A binder for this site on the HTH cro/C1-type domain-containing protein from Flavobacteriales has to satisfy greasy and charged groups at once. The surface is mostly helical, with tryptophans lying among glutamates and lysines, and a loop at the N-terminus adds a methionine and a phenylalanine. Covering the nonpolar groups risks stripping water from charges that then need partners. A nanobody (VHH) was mutated against this surface, with each variant built from and compared with the current lead. All structures and binding effects were computed, and none was measured.

Target sequence: MFTQEEIKGFKDELPLKGIQMIKSRTGISRPTIYKFLEGEEIRLHLAEKIWKEGWLIIQEMKEKRAELKRHAEEVLNKEY

Starting nanobody, numbered sequentially rather than by an antibody scheme: QVQLQESGGGLVQAGGSLRLSCAASGTVSDLDVMGWYRQAPGKERELVASIFPADYTLYADSVKGRFTISRDNAKNTVYLQMNSLKPEDTAVYYCAVRLFFGSSSPGEFDYWGQGTQVTVSS

Modelled complex:
């Protein structure tokens, strides 16, 4: 199982729609995903799928935000 | 198999800085977590810092604000920048890694380095 501190970090990093995206990508039910996020025991295979897919989602959202920030900075820094 | 090579330890005066490096080699696809542990004489090994996918980081309370973990994914190398060092930071520092689906006990690390001594004098 994952530590409580690890699960807290994972939960805090998930975007607003993160649980829906995990469900869509893994097929794992929302009740099972909620159990994982609250630190309750679930089958190890399911926990590992939620974990791996959740970090992929977090990485994707960070990359999208960084790209949007670079584009916005280019526009704002444009001179005449 | 993953091999870990640590470097950067040594002797430093209190208030000084050191930077530890740990290069991972071998079958390093699917790294989940990289981290640093330390063990002082007569004490249990303790987590110092860990870095997760998407560069999420966790720190022990005793090092927050003084230590910074980072990594270079192209080199599969993790770093620990240690600033404002105190005598109580004296320990053997160990690099560790966890792979996705690599351990039968999640939350544990799969591979460990040999350790590097950090000594902080008064």

In the starting model, the nanobody's CDR2 lay across the target's Trp55, CDR1 met its Trp51 and Lys52, and CDR3 extended from those residues to its N-terminus.

## Round 1: Y56D, F101Y, S104V

These mutations were together predicted to destabilize the complex. In CDR2, Tyr56 had rested against the target's Gly9, Glu13 and Trp55, so aspartate may have brought like charges together. In CDR3, Phe101 had lain against the target's Glu48 and Lys52, while Ser104 had no consistent partner. The variant could not be placed reliably, leaving the cause uncertain.

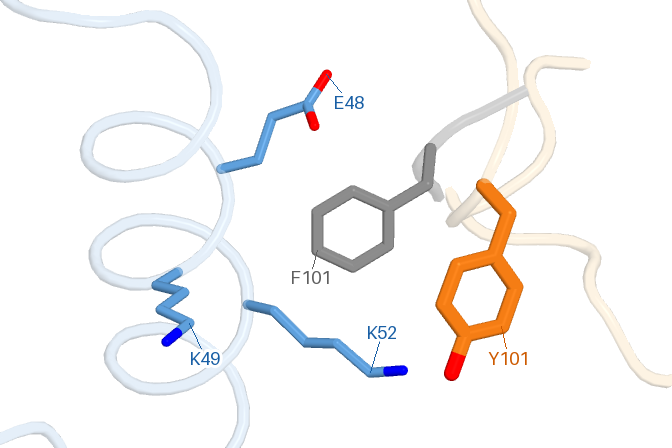
F101Y overlaid on the earlier pose near target Glu48, Lys49 and Lys52, with the old side chain gray, the new one orange and target residues blue. Each close-up shows one of several predicted models, with close polar atoms joined by dashes; the description keeps to bonds found in a majority of the models.

## Round 2: L31I, A54V, D55G

This variant ranked worse and had no dependable pose. Only Ala54, in CDR2, had been steadily engaged, touching the target's Ile58, Gln59 and Lys62 and hydrogen-bonding to the latter two through its backbone. Valine added bulk there, but glycine next door could also have loosened the loop.

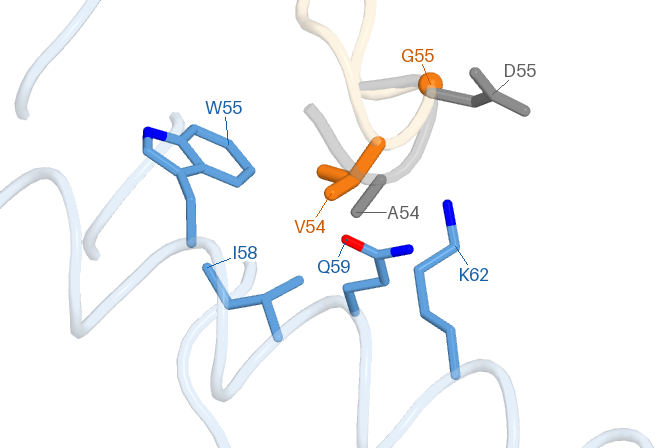
A54V and D55G near target Trp55, Ile58, Gln59 and Lys62.

## Round 3: G107K

The modelled interaction was essentially unchanged, and the starting design remained the current lead. Gly107 in CDR3 had grazed the target's Met1 and Glu6, whereas lysine lay against Met1 and hydrogen-bonded to its backbone. Losses elsewhere may have offset this, including CDR1's salt bridge from Asp30 to target Lys52 and hydrogen bond from Asp32 to target Trp51.

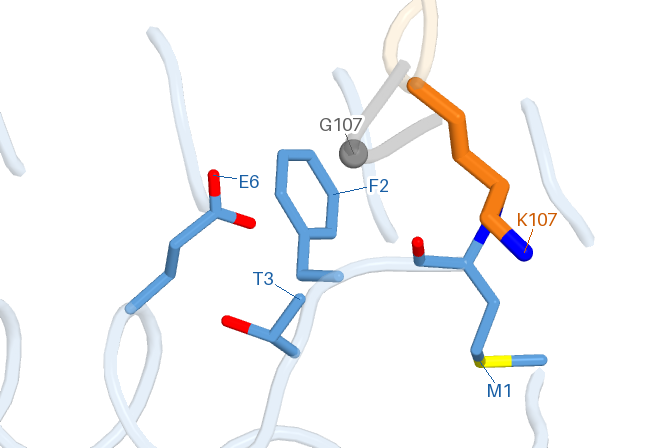
G107K near target Met1, Phe2, Thr3 and Glu6.

## Round 4: P53F, A54P, Y56F

This CDR2 combination was expected to hurt severely. Pro53 had sat against the target's Trp55, and phenylalanine demanded more room. Proline at 54 removed a backbone NH, and phenylalanine at 56 lacked the hydroxyl of tyrosine. No credible pose emerged to distinguish these effects.

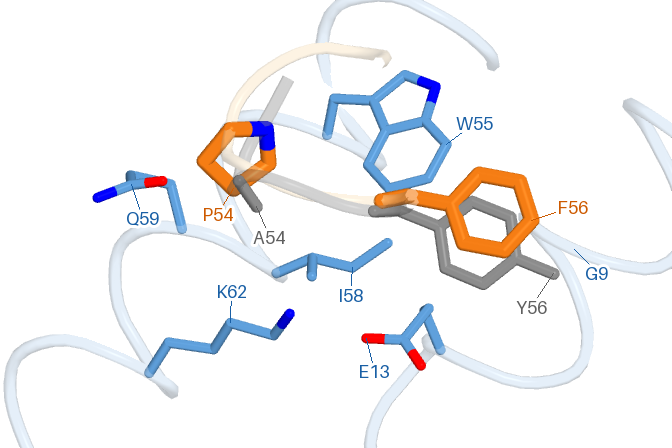
A54P and Y56F overlaid on the earlier pose near target Glu13, Trp55, Gln59 and Lys62.

## Round 5: L31I, F52L, P106R

The modelled interaction got stronger, and all three mutations were carried forward. In CDR2, Leu52 kept the contacts of phenylalanine with the target's Glu6, Trp51 and Trp55, while Ile31 in CDR1 remained unengaged. In CDR3, Pro106 had touched the target's Met1, Phe2 and Leu44. Arginine gave up Leu44 but formed a main-chain hydrogen bond with Met1, plausibly because it has the backbone NH that proline lacks. The individual contributions were not separated.

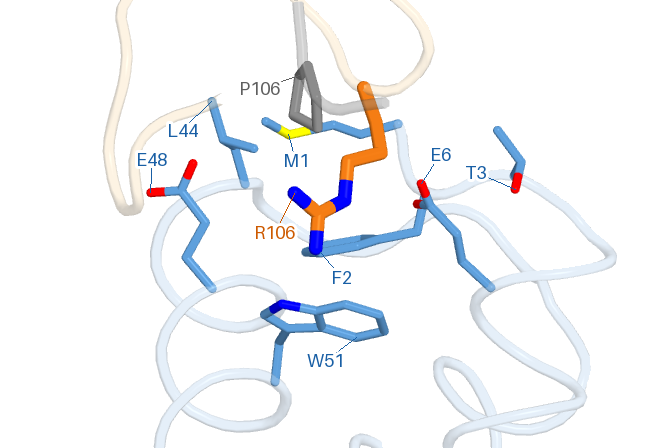
P106R near target Met1, Phe2 and Leu44.

## Round 6: P53A

This single mutation was predicted to destabilize the complex greatly, and the pose became uncertain. Proline's ring had met the indole of the target's Trp55. Alanine offers less surface and more backbone freedom, so both the contact and the shape of CDR2 may have suffered.

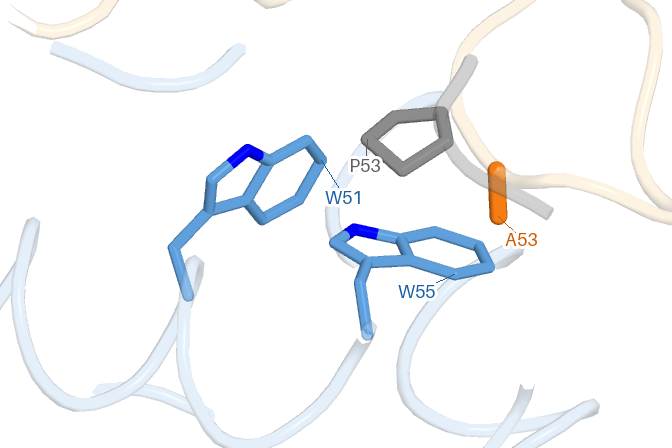
P53A overlaid on the earlier pose beside target Trp51 and Trp55.

## Round 7: D32Y, F101R, R106M

Together these weakened the modelled interaction. Tyr32 traded aspartate's hydrogen bond to the target's Trp51 for one to its Lys52. Arg101 found no steady partner, although phenylalanine had touched the acidic target residue Glu48. Met106 lost arginine's hold on the target's Met1 and Phe2 and only brushed Leu44, suggesting that CDR3 had shifted.

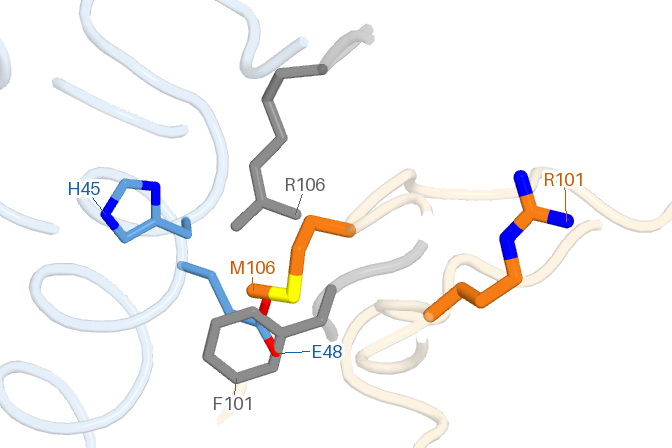
R106M and F101R near target His45 and Glu48, with the old binder overlaid on the new pose.

## Round 8: A54N

The variant ranked far worse and lacked a trustworthy pose. Ala54 had nestled against the target's Trp55 and Gln59, with a backbone hydrogen bond to its Lys62. Asparagine probably placed a polar amide where it would lose water without gaining a suitable partner.

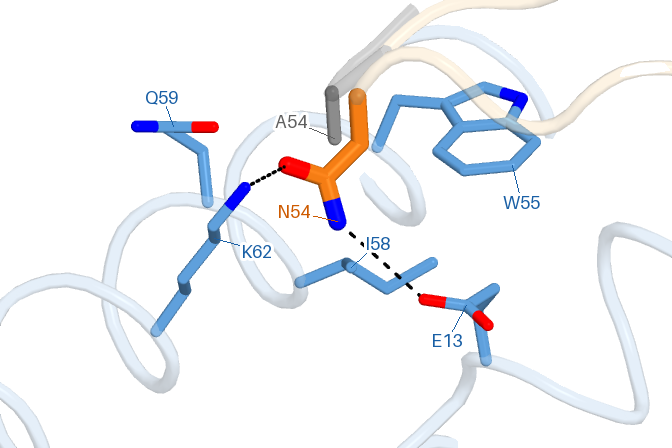
A54N near target Trp55, Ile58, Gln59 and Lys62.

## Round 9: P53R

Arginine was expected to hurt badly. It can stack on tryptophan, yet no convincing arrangement replaced proline's contact with the target's Trp55. As with alanine, losing the compact, rigid ring was a plausible cause.

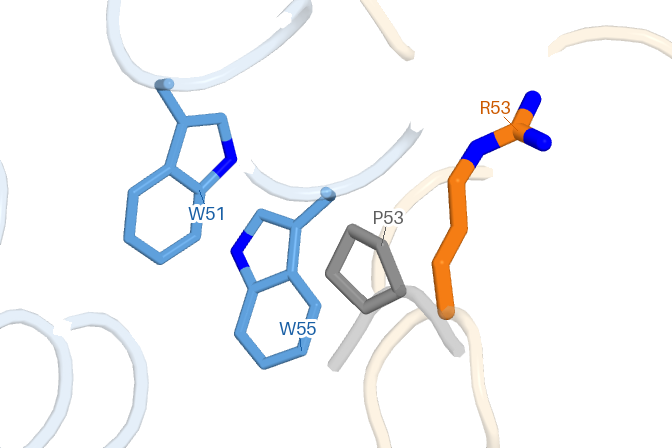
P53R beside target Trp51 and Trp55.

## Round 10: L52F, A54V, R106S

The modelled interaction became much weaker, with no settled pose. Leu52 and Ala54 both touched the target's Trp55, so enlarging them together may have crowded CDR2. Serine also removed the long side chain that had reached the target's Met1 and Phe2.

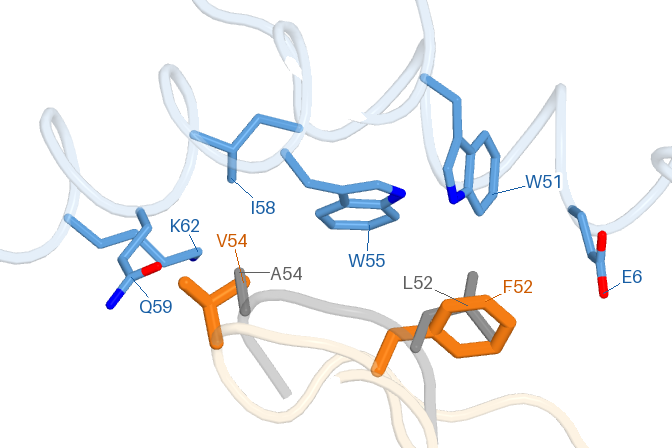
A54V and L52F near target Glu6, Trp51, Trp55 and Ile58.

## Round 11: D32Y, L52A, F101L

This set ranked far below the current lead and could not be positioned with confidence. Tyrosine displaced the aspartate bonded to the target's Trp51, alanine shortened the leucine spanning its Trp51 and Trp55, and leucine replaced the ring beside its Glu48. Poorer coverage of the tryptophans was one possible explanation.

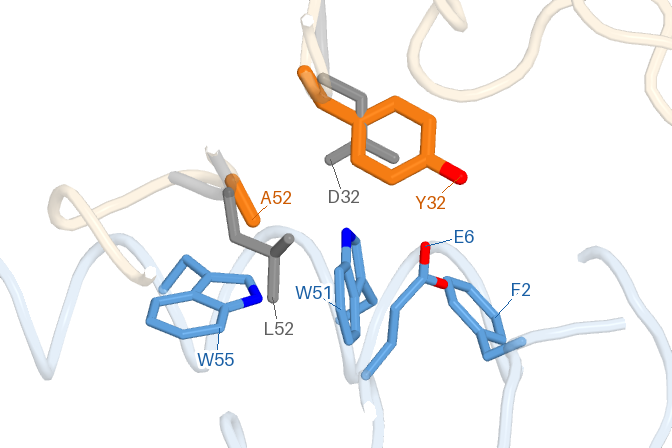
D32Y and L52A overlaid on the earlier pose near target Glu6, Trp51 and Trp55.

## Round 12: L58E

Glutamate alone was predicted to be strongly destabilizing, and no reliable pose was found. Leu58 in CDR2 had leaned against the target's Glu5 and Glu6. A carboxylate there would probably be repelled by both, whereas leucine could touch their aliphatic stems without adding charge.

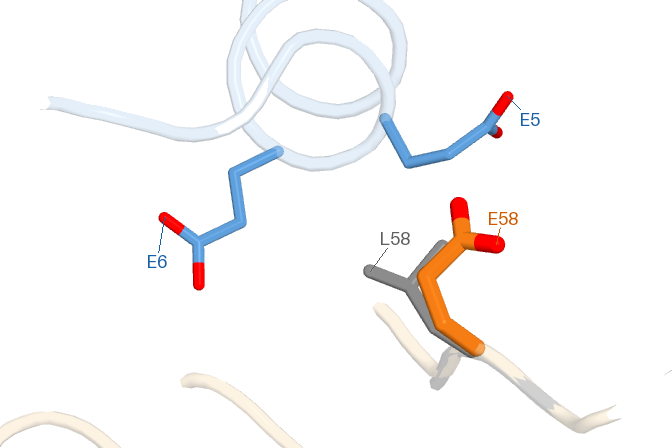
L58E overlaid on the earlier pose beside target Glu5 and Glu6.

## Round 13: G107K

This time lysine was predicted to stabilize the complex, and it was retained. Where glycine had only skimmed the target's Met1, Lys107 made a main-chain hydrogen bond with it. The same mutation had been neutral in round 3, so its value apparently depended on the round 5 changes, perhaps the neighbouring Arg106.

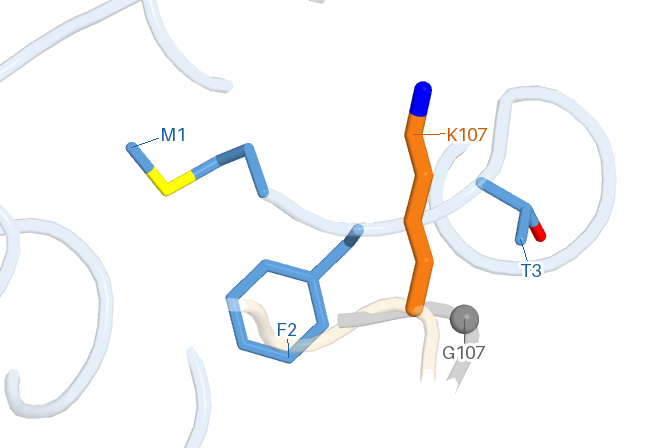
G107K near target Met1, Phe2 and Thr3.

## Round 14: V33Y, S104F, R106Y

These aromatic substitutions were expected to hurt considerably. Val33 in CDR1 and Ser104 in CDR3 had made only glancing contact with the target's Glu6 and Leu44, respectively, while Arg106 lay along its Met1, Phe2 and Leu44. The rings may not have fitted, although the pose was too uncertain to tell.

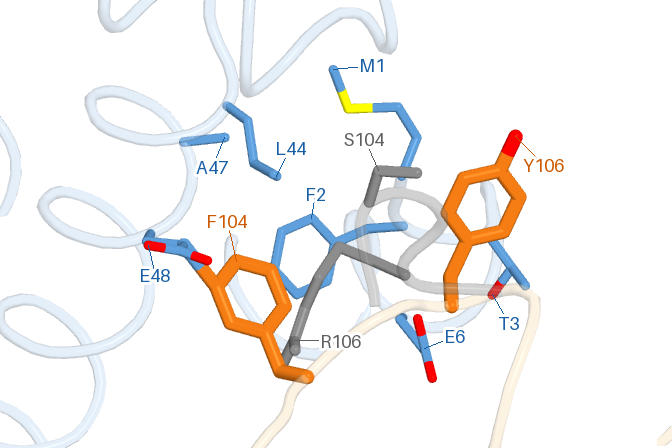
R106Y and S104F near target Met1, Phe2, Leu44 and Glu48.

## Round 15: L52F, R106P, K107G

Restoring these starting residues made the modelled interaction far weaker. Phe52 reached the same target residues as leucine. Pro106, however, kept only the target's Met1, losing Phe2 and Leu44, and Gly107 lost the main-chain bond to Met1. The contacts thus pointed toward CDR3, without excluding a cost at 52.

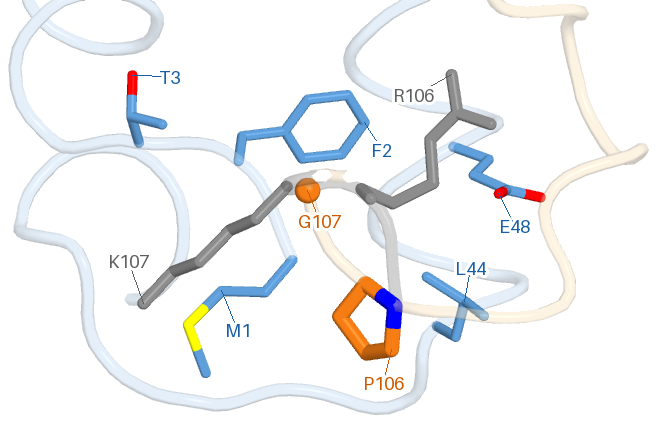
R106P and K107G near target Met1, Phe2 and Leu44.

## Round 16: P53V, A54P, R98E

The combination ranked much worse and yielded no secure pose. Arg98 in CDR3 had formed a salt bridge with the target's Glu6, which glutamate would be expected to repel. The accompanying mutations altered the CDR2 backbone beside the target's Trp55 and Lys62, so charge reversal could not be singled out.

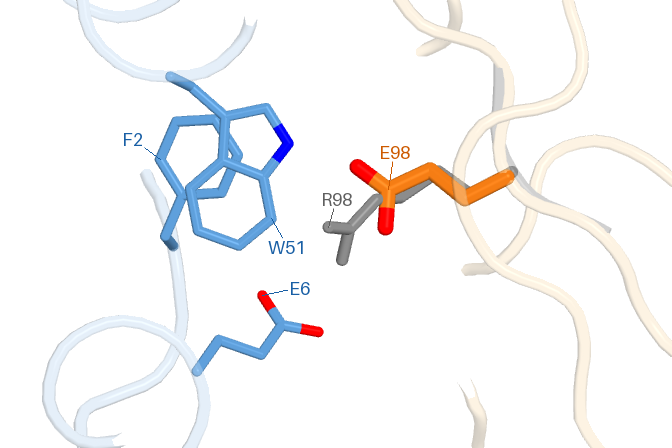
R98E overlaid on the earlier pose near target Phe2, Glu6 and Trp51.

## Round 17: V33A, A54V, Y56K

These mutations were expected to help, and together they defined a new current lead. Lys56 kept tyrosine's contacts with the target's Gly9, Glu13 and Trp55 and added a salt bridge to Glu13. Val54 gave up alanine's backbone bond to target Lys62 but reached target Ile58, while Ala33 lost a marginal contact with target Glu6. In CDR3, Lys107 gained the target's Phe2 and a salt bridge to its Glu48 as Arg106 withdrew to a main-chain bond with Met1. Valine at 54 was therefore tolerated here, unlike in the combinations of rounds 2 and 10, though no mutation could be credited alone.

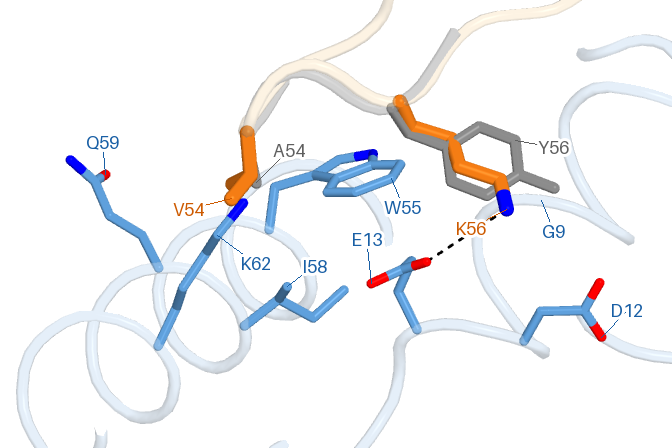
A54V and Y56K near target Glu13, Trp55, Ile58 and Lys62.

## Round 18: F101E, R106M, K107F

A large destabilization was predicted, and the pose was unresolved. Phe101 had lain against the target's Glu48, Lys49 and Lys52. Glutamate put a negative charge near Glu48 just as phenylalanine at 107 removed the lysine paired with it, a likely electrostatic penalty. Met106 removed a further positive charge from CDR3.

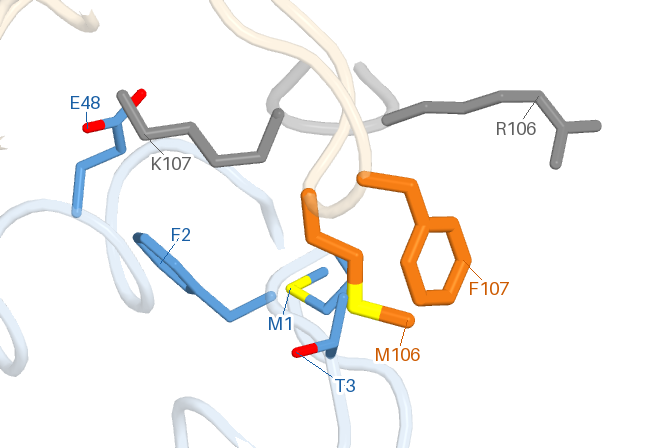
K107F and R106M overlaid on the earlier pose near target Met1, Phe2 and Glu48.

## Round 19: P53Y

Tyrosine ranked far worse, with no well-defined pose in place of proline's contact with the target's Trp55. Small, charged and aromatic replacements had now each been unfavorable alone, suggesting that proline's shape and backbone constraint both mattered.

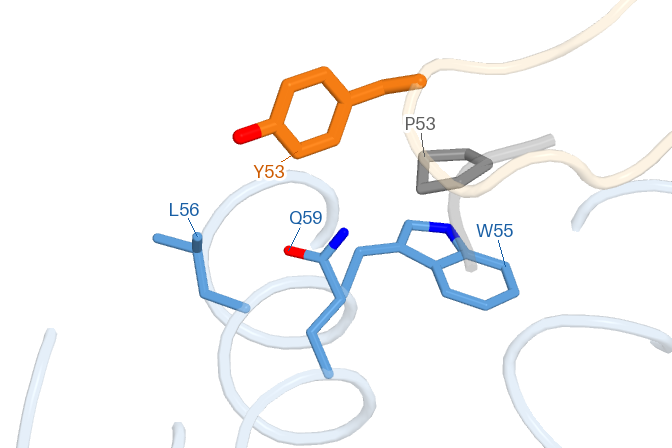
P53Y near target Trp55, Leu56 and Gln59.

## What the predictions favor

The best design came from round 17 and carried L31I, V33A, F52L, A54V, Y56K, P106R and G107K. It ranked far better than the start, although its predicted interface was only moderately confident.

Final sequence: QVQLQESGGGLVQAGGSLRLSCAASGTVSDIDAMGWYRQAPGKERELVASILPVDKTLYADSVKGRFTISRDNAKNTVYLQMNSLKPEDTAVYYCAVRLFFGSSSRKEFDYWGQGTQVTVSS

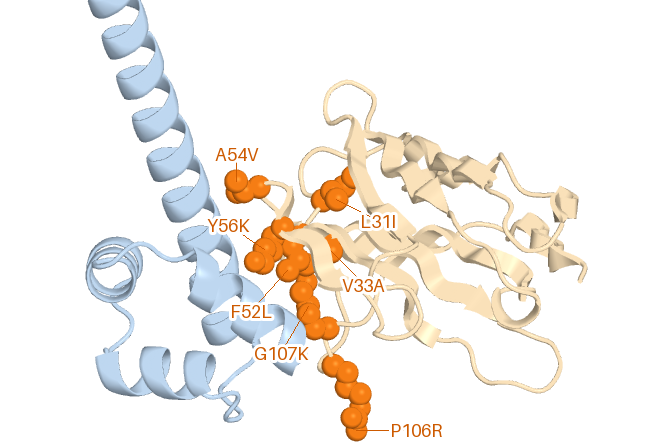
The whole final complex, with the target pale blue, the binder pale orange and side chains that differ from the start as orange spheres.

The predictions favored compact nonpolar side chains in CDR2 around the target's tryptophans: Leu52 across Trp51 and Trp55, Pro53 against Trp55, and valine or alanine at 54 toward Ile58. The binder's Asp32 hydrogen-bonded to target Trp51, and its aromatic Phe100 and Phe101 covered the neighbouring helix surface around target Lys52.

Around that core, the preferred design matched the target's glutamates with positive charges, pairing binder Lys56 with Glu13, Arg98 with Glu6 and Lys107 with Glu48. It also held the target's Met1 through the backbone of binder Ser105 and Arg106. The clearest things to avoid were replacing Pro53, putting asparagine at 54 and putting glutamate at 58, where leucine suited the site. Acidic residues at 56, 98 and 101 also appeared unfavorable, but were tested only alongside other mutations.